A leucine on one strand of the target, a MobA-like NTP transferase domain-containing protein from Oscillospiraceae, lay within a largely hydrophobic patch bordered by lysine and arginine side chains. A 66-residue minibinder was modelled against this patch and edited stepwise, with each candidate built on the best design so far, the incumbent. All structures and binding outcomes were computed predictions, and none was measured.

Target sequence: MNLSLVVLAAGASRRFGAANKLLQPLAGKPLLCHTLDLVQGLPVAPKVAVCSAETIPLAKAAGFTVLLNPQPELGQSHSLRLGLAGCRQSDGCLFLTGDQPFLSAGTLQRLIAAWESDPGGIWGCEFEGRFSIPSIFPATVYEELLAQGGDVGGREVMRAHPELVHTISAPPQEHFDIDTQADLLAALQQ

Starting binder sequence: SEELYKELIEKLAELTGYSKEEIEKFAKENPEIFEEVLESLENMPPEDRDIMIEIVAEYVKKKLSQ

The predicted pose of the binder on its target:
């Protein structure tokens, strides 16, 4: 079995203000680079990043295959569909976002192991009673994901297949994502 | 490639309803975006490229309608 990887790096920074949050420094490197560096040791191929124009140089420097989403504000489902279209020759696809700087390699390794134990399943992380990214979607649902033009994060696909949806737990700190300037300030004080 | 560029222009015109001339004008006014779109298409299997082209068509349609 093989697992492809998509990093969603085109996200709009609507709640962050005028600056692109993924470019902001955190602990000596851009926010996005925490995710890009984290995944370098994972047994995944290919590694694809769906980028805005501003994030392309970071993903290219990290050795990712880059796909441009020119208008991510039209829907985050475009980034998911685009990334999957670039790497659907796998048995499953691991999705990550670039705004979770505290995510650990251990959690990703546990998520991959969970998927390997039931590779027909849709696997994600549980946070506050909800399925969340990072997540793995099996190849058996790729066509449905590609058909869902407005579906953010595969919600409609999961609703159609609730028996396939599973989660692992992770430390609550790892689910911290940066959406606002206040979130960035909080992360800097850690 | 020039072949991929011409195919992109033709498909964008079909999907957006704008003329090829209007799409080419937009491409000339936005050369960095179209360069990255073409590079992205080259990074994709040919059978999956229509997904990228559909997304770009939505972008172009929105920009031309403003």
């Amino acid at each position: 079995m093989n697992l492809s990887l998509v990093v969603l790096a085109a996200g709009a920074s609507r709640r962050f203000g005028a600056a692109n949050k993924l470019l902001q420094p955190l602990a000596g490197k851009p926010l996005l680079c925490h995710t890009l560096d984290l995944v370098q040791g994972l047994p995944v191929a290919p590694k694809v990043a769906v980028c805005s124009a501003e994030t392309i140089p970071l993903a290219k420097a990290a050795g990712f295959t880059v796909l441009l989403n020119p208008q991510p504000e039209l829907g985050q489902s475009h980034s998911l569909r685009l990334g999957l279209a670039g790497c659907r020759q796998s048995d499953g696809c691991l999705f990550l976002t670039g705004d979770q700087p505290f995510l650990s390699a251990g959690t990703l390794q546990r998520l991959i192991a969970a998927w390997e134990s039931d590779p027909g399943g849709i696997w994600g992380c549980e946070f506050e009673g909800r399925f969340s990214i990072p997540s793995i979607f099996p190849a058996t649902v790729y066509e449905e994901l590609l058909a869902q033009g407005g579906d953010v994060g595969g919600r409609e696909v999961m609703r159609a297949h609730p028996e396939l949806v599973h989660t692992i737990s992770a430390p609550p700190q790892e689910h911290f994502d940066i959406d606002t300037q206040a979130d960035l300030l909080a992360a800097l004080q850690q | 490639s020039e072949e991929l560029y011409k195919e992109l222009i033709e498909k964008l015109a079909e999907l957006t309803g704008y003329s090829k001339e209007e799409i080419e004008k937009f491409a000339k006014e936005n050369p960095e975006i179209f360069e990255e779109v073409l590079e992205s298409l080259e990074n994709m299997p040919p059978e999956d490229r229509d997904i990228m082209i559909e997304i770009v068509a939505e972008y172009v349609k929105k920009k031309l309608s403003q």

In the starting model, binder helix 3 lay along the target strand from T65 to L68. Binder S40 and N43 hydrogen-bonded to the strand's backbone, while E36 and E39 formed salt bridges with target K60. M44, in the following loop, packed against target L67, L82 and A85. Helix 4 ran from target R88, which paired with binder D48, past L82 and H78 to P70 and Q71.

Judged against the starting design, V56T conferred essentially no change in predicted binding. Valine and the similarly shaped threonine both only grazed target P70, suggesting that this helix 4 position contributed little. Packing of binder I51 on target A85 and of binder M52 on target L68 lapsed without evident cost. The edit was not retained.

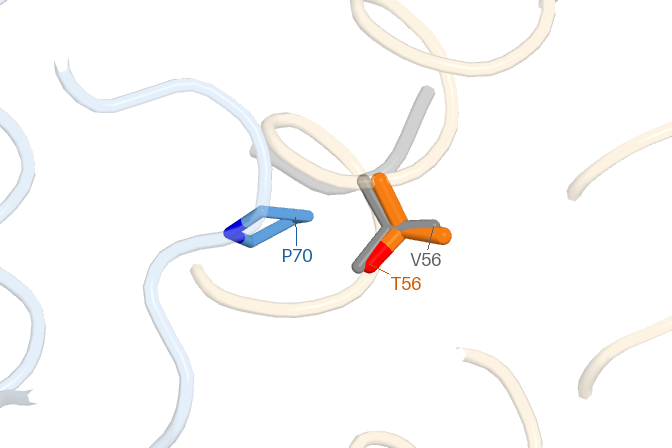
Binder edit V56T beside target P70, with the old side chain in gray, the new one in orange and target residues in blue. These views use one predicted model apiece and draw its polar contacts as dashes; the discussion ignores those that don't recur across predictions.

In silico, E36F with S40N lowered the expected affinity sharply, and both edits were discarded. In helix 3, E36 had packed on target I56 and L68 and paired with K60, while S40 had packed on L67 and hydrogen-bonded to the L68 backbone. The candidate could not be placed reliably on the target. Asparagine may have been too large for serine's close approach to the strand, but the two edits could not be separated.

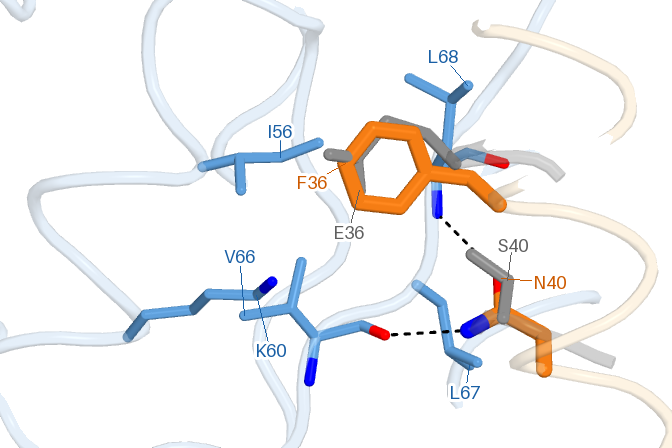
Binder edits E36F and S40N with target I56, K60, V66, L67 and L68.

The effect of Y59F on predicted binding was neutral, and the incumbent stood. Phenylalanine at this helix 4 position packed on target P70 and Q71 as tyrosine had, which suggested that the hydroxyl was dispensable.

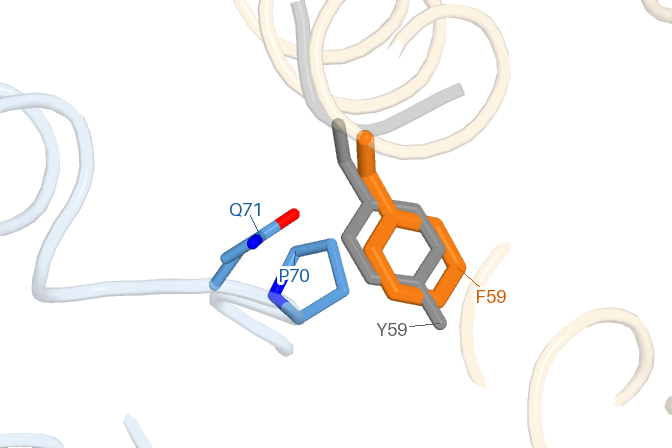
Binder edit Y59F with target P70 and Q71.

Relative to the incumbent, E36M with E39H conferred diminished binding in the model. Methionine kept the packing on target I56 and L68 and added A53, but histidine made no persistent contact. Both salt bridges to target K60 were thus removed, and leaving that lysine without an acidic partner plausibly outweighed the added packing. Neither edit was kept.

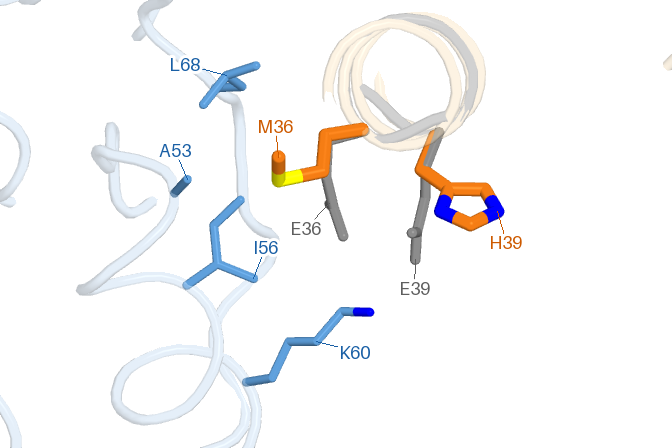
Binder edits E36M and E39H with target A53, I56, K60 and L68.

P45R was computed to raise affinity for the target and became the incumbent. Proline, in the loop between helices 3 and 4, had only brushed target A85 and G86. The longer arginine reached target Q89, packing against it and forming a hydrogen bond. These contacts apparently outweighed any repulsion from the nearby positive charge of target R88.

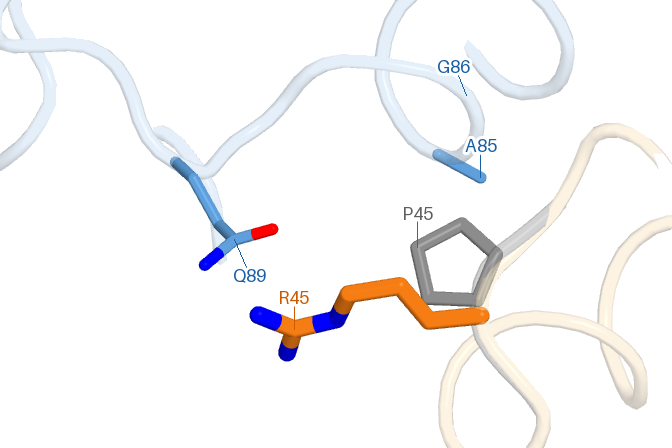
Binder edit P45R with target A85, G86 and Q89.

The modelled effect of M52V on binding was a reduction, so methionine stayed. Both side chains packed on target L82 from helix 4, but the hydrogen bond from binder N43 to the target V66 backbone was lost. The short, β-branched valine may have fitted the space differently and shifted the binder against the strand.

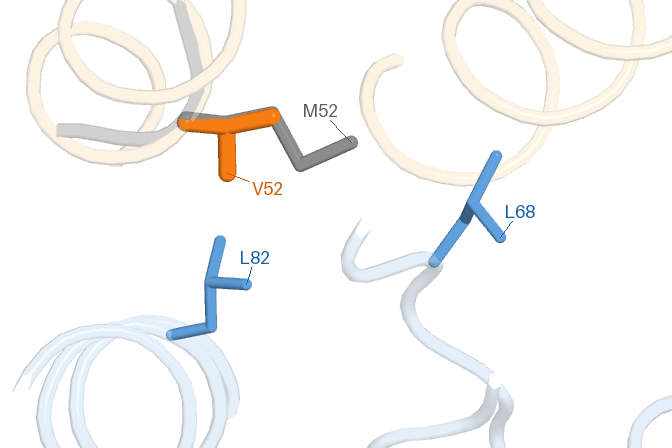
Binder edit M52V with target L68 and L82.

Judged against the incumbent, N43F with M52N conferred no appreciable change in predicted binding, and the pair was not adopted. Phenylalanine gave up the hydrogen bond to the target V66 backbone, kept the packing on T65 and extended it to target P46, V48 and G86. N52 still contacted target L82. Binder M44 gained packing on target G86, while S40 lost its hydrogen bond to the strand. Broader nonpolar contact may have offset the lost bonds, although neither edit was isolated.

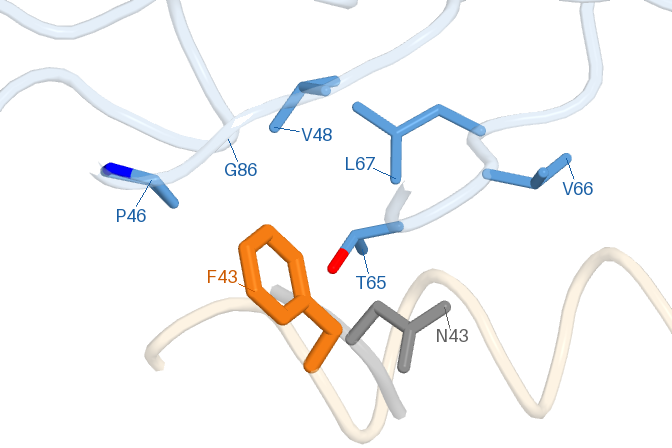
Binder edit N43F with target P46, V48, T65, V66, L67 and G86.

In silico, N43Q left the expected affinity about the same, and asparagine was retained. Glutamine reproduced both the packing on target T65 and the hydrogen bond to the V66 backbone, so the position appeared to accommodate an amide of either length.

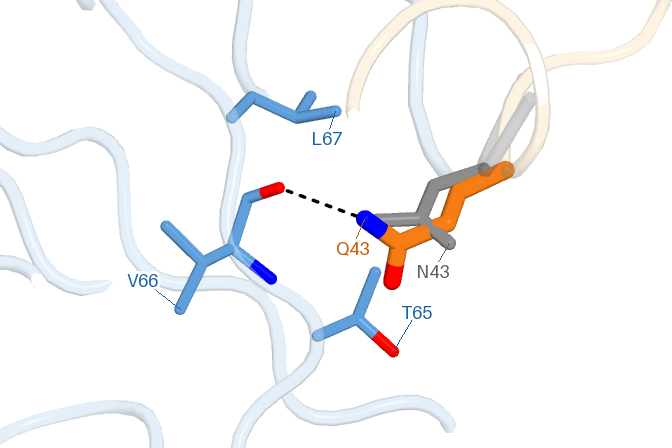
Binder edit N43Q with target T65, V66 and L67.

The predicted effect of D50H with Y59F was neutral, and neither was carried forward. Position 50 in helix 4 had no lasting target contact with either side chain. F59 kept the packing on target P70 and Q71 and added a backbone hydrogen bond to Q71. Binder K62 gained a salt bridge to target E73, while M44 lost its packing on target A85, with no evident net benefit.

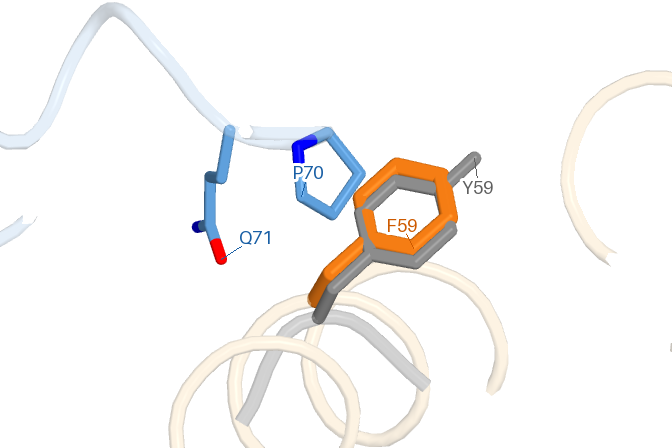
Binder edit Y59F with target P70 and Q71.

Compared with the incumbent, M44K conferred greatly diminished binding in the prediction and was rejected. Methionine had rested among target L67, L82 and A85, whereas the lysine variant yielded no dependable bound structure. The likely cause was the cost of burying a charge among nonpolar side chains.

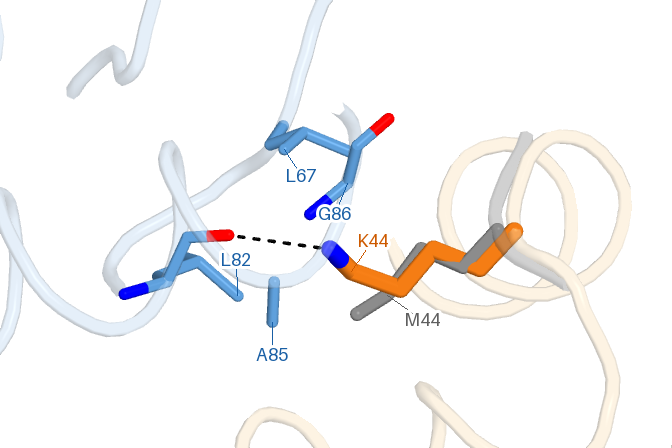
Binder edit M44K with target L67, L82, A85 and G86.

D48I was computed to lower affinity severely, and aspartate was kept. At the start of helix 4, D48 had packed on target A85 and formed a salt bridge with R88. With isoleucine, the binder's placement became uncertain. The acid may have been especially important because it sat near two positive charges, target R88 and binder R45.

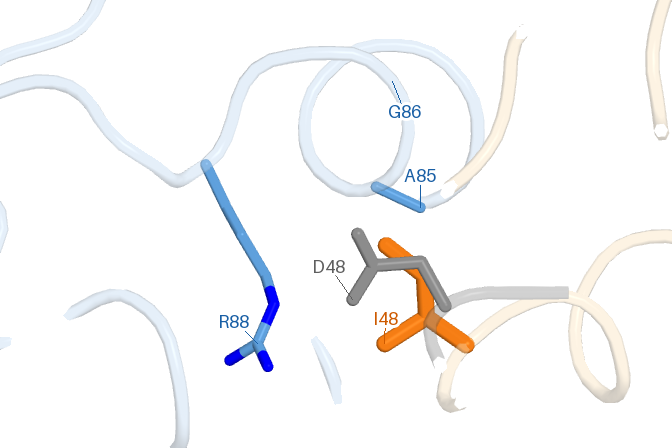
Binder edit D48I with target A85, G86 and R88.

The effect of Y18F on modelled binding was neutral, leaving the incumbent in place. This binder loop position lay away from the interface, and neither ring engaged the target consistently.

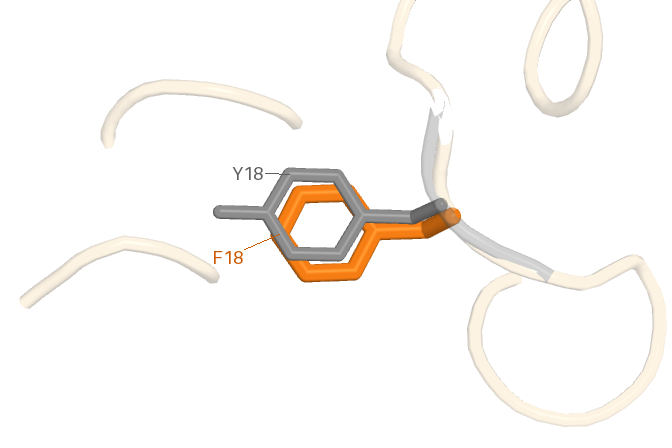
Binder edit Y18F, with no target residue close enough to be drawn.

Judged against the incumbent, K62I conferred little change in predicted binding and was not kept. Lysine, late in helix 4, had lightly touched target Q71 and L74, and isoleucine packed on L74. Added nonpolar contact at this edge of the interface seemed to count for little.

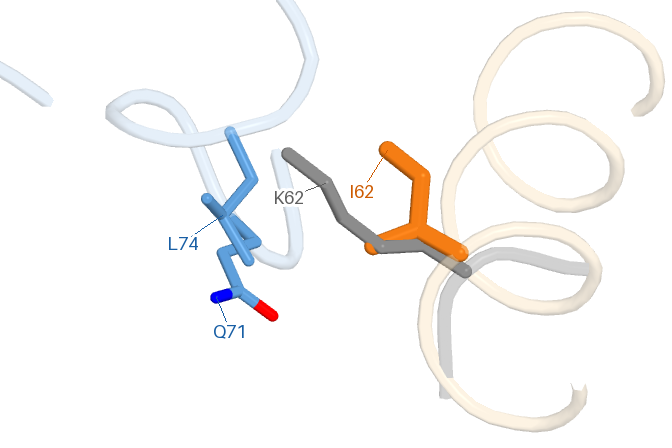
Binder edit K62I with target Q71 and L74.

In silico, M44L raised the expected affinity, and it joined P45R in the new incumbent. Leucine kept the packing on target L67 and A85 but lost that on L82, so the contacts alone did not explain the gain. One possibility was that the less flexible leucine preserved the hydrophobic character that lysine had lacked while paying less to become ordered.

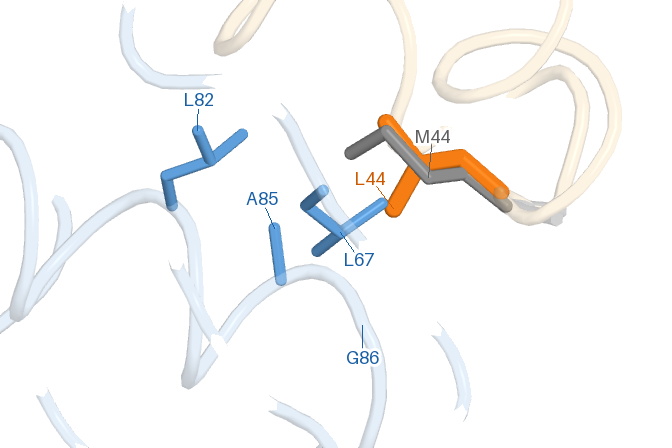
Binder edit M44L with target L67, L82, A85 and G86.

The predicted effect of E36Y on binding was an improvement, and the edit was carried forward. Tyrosine gave up the salt bridge to target K60 but covered A53 as well as I56 and L68. Elsewhere, binder K62 gained packing on target L74, and R45 lost its hydrogen bond to target Q89. A broad ring probably suited this nonpolar surface better than a carboxylate. Methionine had reached the same residues, but here binder E39 remained to pair with target K60. The result also suggested, without proving, that S40N rather than the aromatic E36F had caused that pair's poor showing.

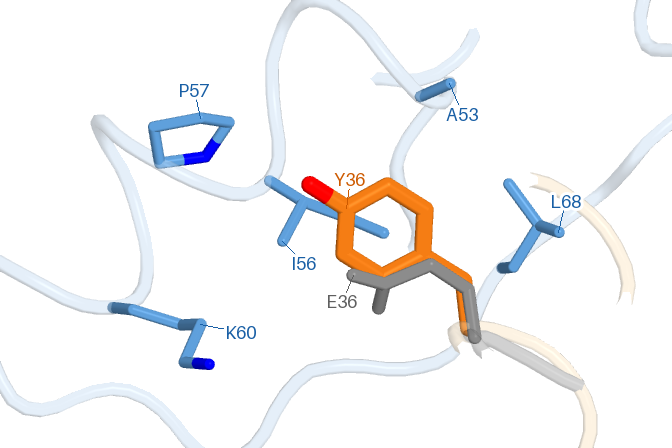
Binder edit E36Y with target A53, I56, P57, K60 and L68.

Judged against the incumbent, F26V with M52L conferred improved binding in the model, and both were adopted. Position 26 in helix 2 had no stable target contact before or after. L52 kept the packing on target L82 but not on L68, which binder I33 now contacted. Binder D48 and I51 gained packing on target A85 and L82, respectively. Binder E54 lost its salt bridge to target R81, E58 its hydrogen bond to H78, and Y59 its packing on Q71. Leucine, longer than valine and more favorable in a helix, may have helped reseat helix 4, but F26V could equally have acted through the binder's fold.

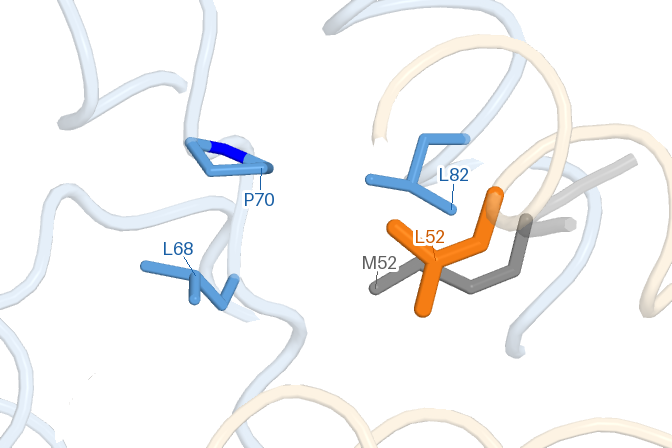
Binder edit M52L with target L68, P70 and L82.

D48W with K62Y was computed to lower affinity greatly, and the incumbent was retained. Tryptophan packed on target A85, R88 and L146 but could not replace the salt bridge to R88. Tyrosine scarcely reached target Q71 and gave up the salt bridge that K62 made with target E73 in this incumbent. Binder L44 gained packing on target L82, while I33 lost contact with target L68. Given the tolerance of K62I and the cost of D48I, loss of the aspartate was the likelier cause, though it was not isolated here.

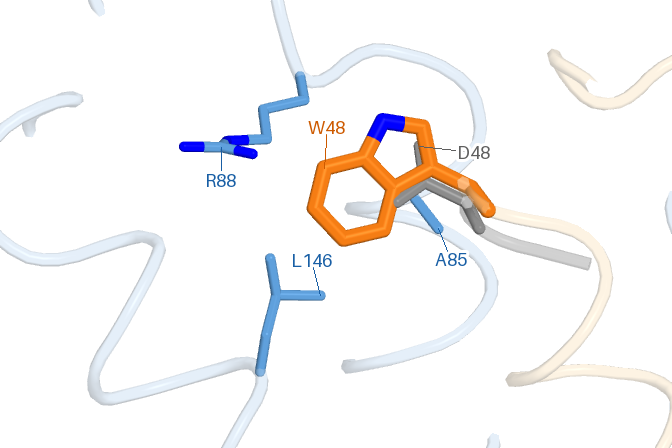
Binder edit D48W with target A85, R88 and L146.

The best design carried F26V, E36Y, M44L, P45R and M52L. Its interface was modelled with confidence, and its predicted binding was far better than that of the starting design.

Final binder sequence: SEELYKELIEKLAELTGYSKEEIEKVAKENPEIFEYVLESLENLRPEDRDILIEIVAEYVKKKLSQ

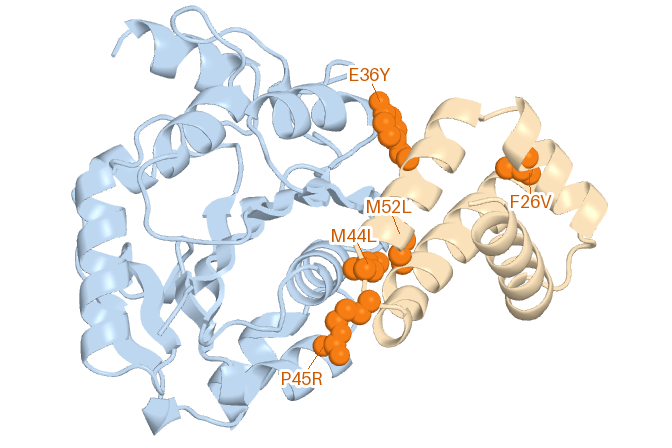
The final complex, with the target in pale blue, the binder in pale orange and side chains that differ from the start as orange spheres.

Overall, the predictions favored a hydrophobic center flanked by acids facing the target's basic residues. The preferred binder placed tyrosine at 36 over target A53, I56 and L68, leucine at 44 against L67 and A85, and leucine at 52 against L82, although that last edit was never tested alone. It kept aspartate at 48 for target R88 and glutamate at 39 for K60, and used arginine at 45 to reach Q89. Serine at 40 and an amide at 43 hydrogen-bonded to the target strand's backbone, while the edits at binder positions 18, 50, 56 and 59, and isoleucine at 62, made little difference. The predictions argued against lysine at 44, valine at 52 and hydrophobic replacements for D48 and, less certainly, against enlarging S40 or removing both acids near target K60.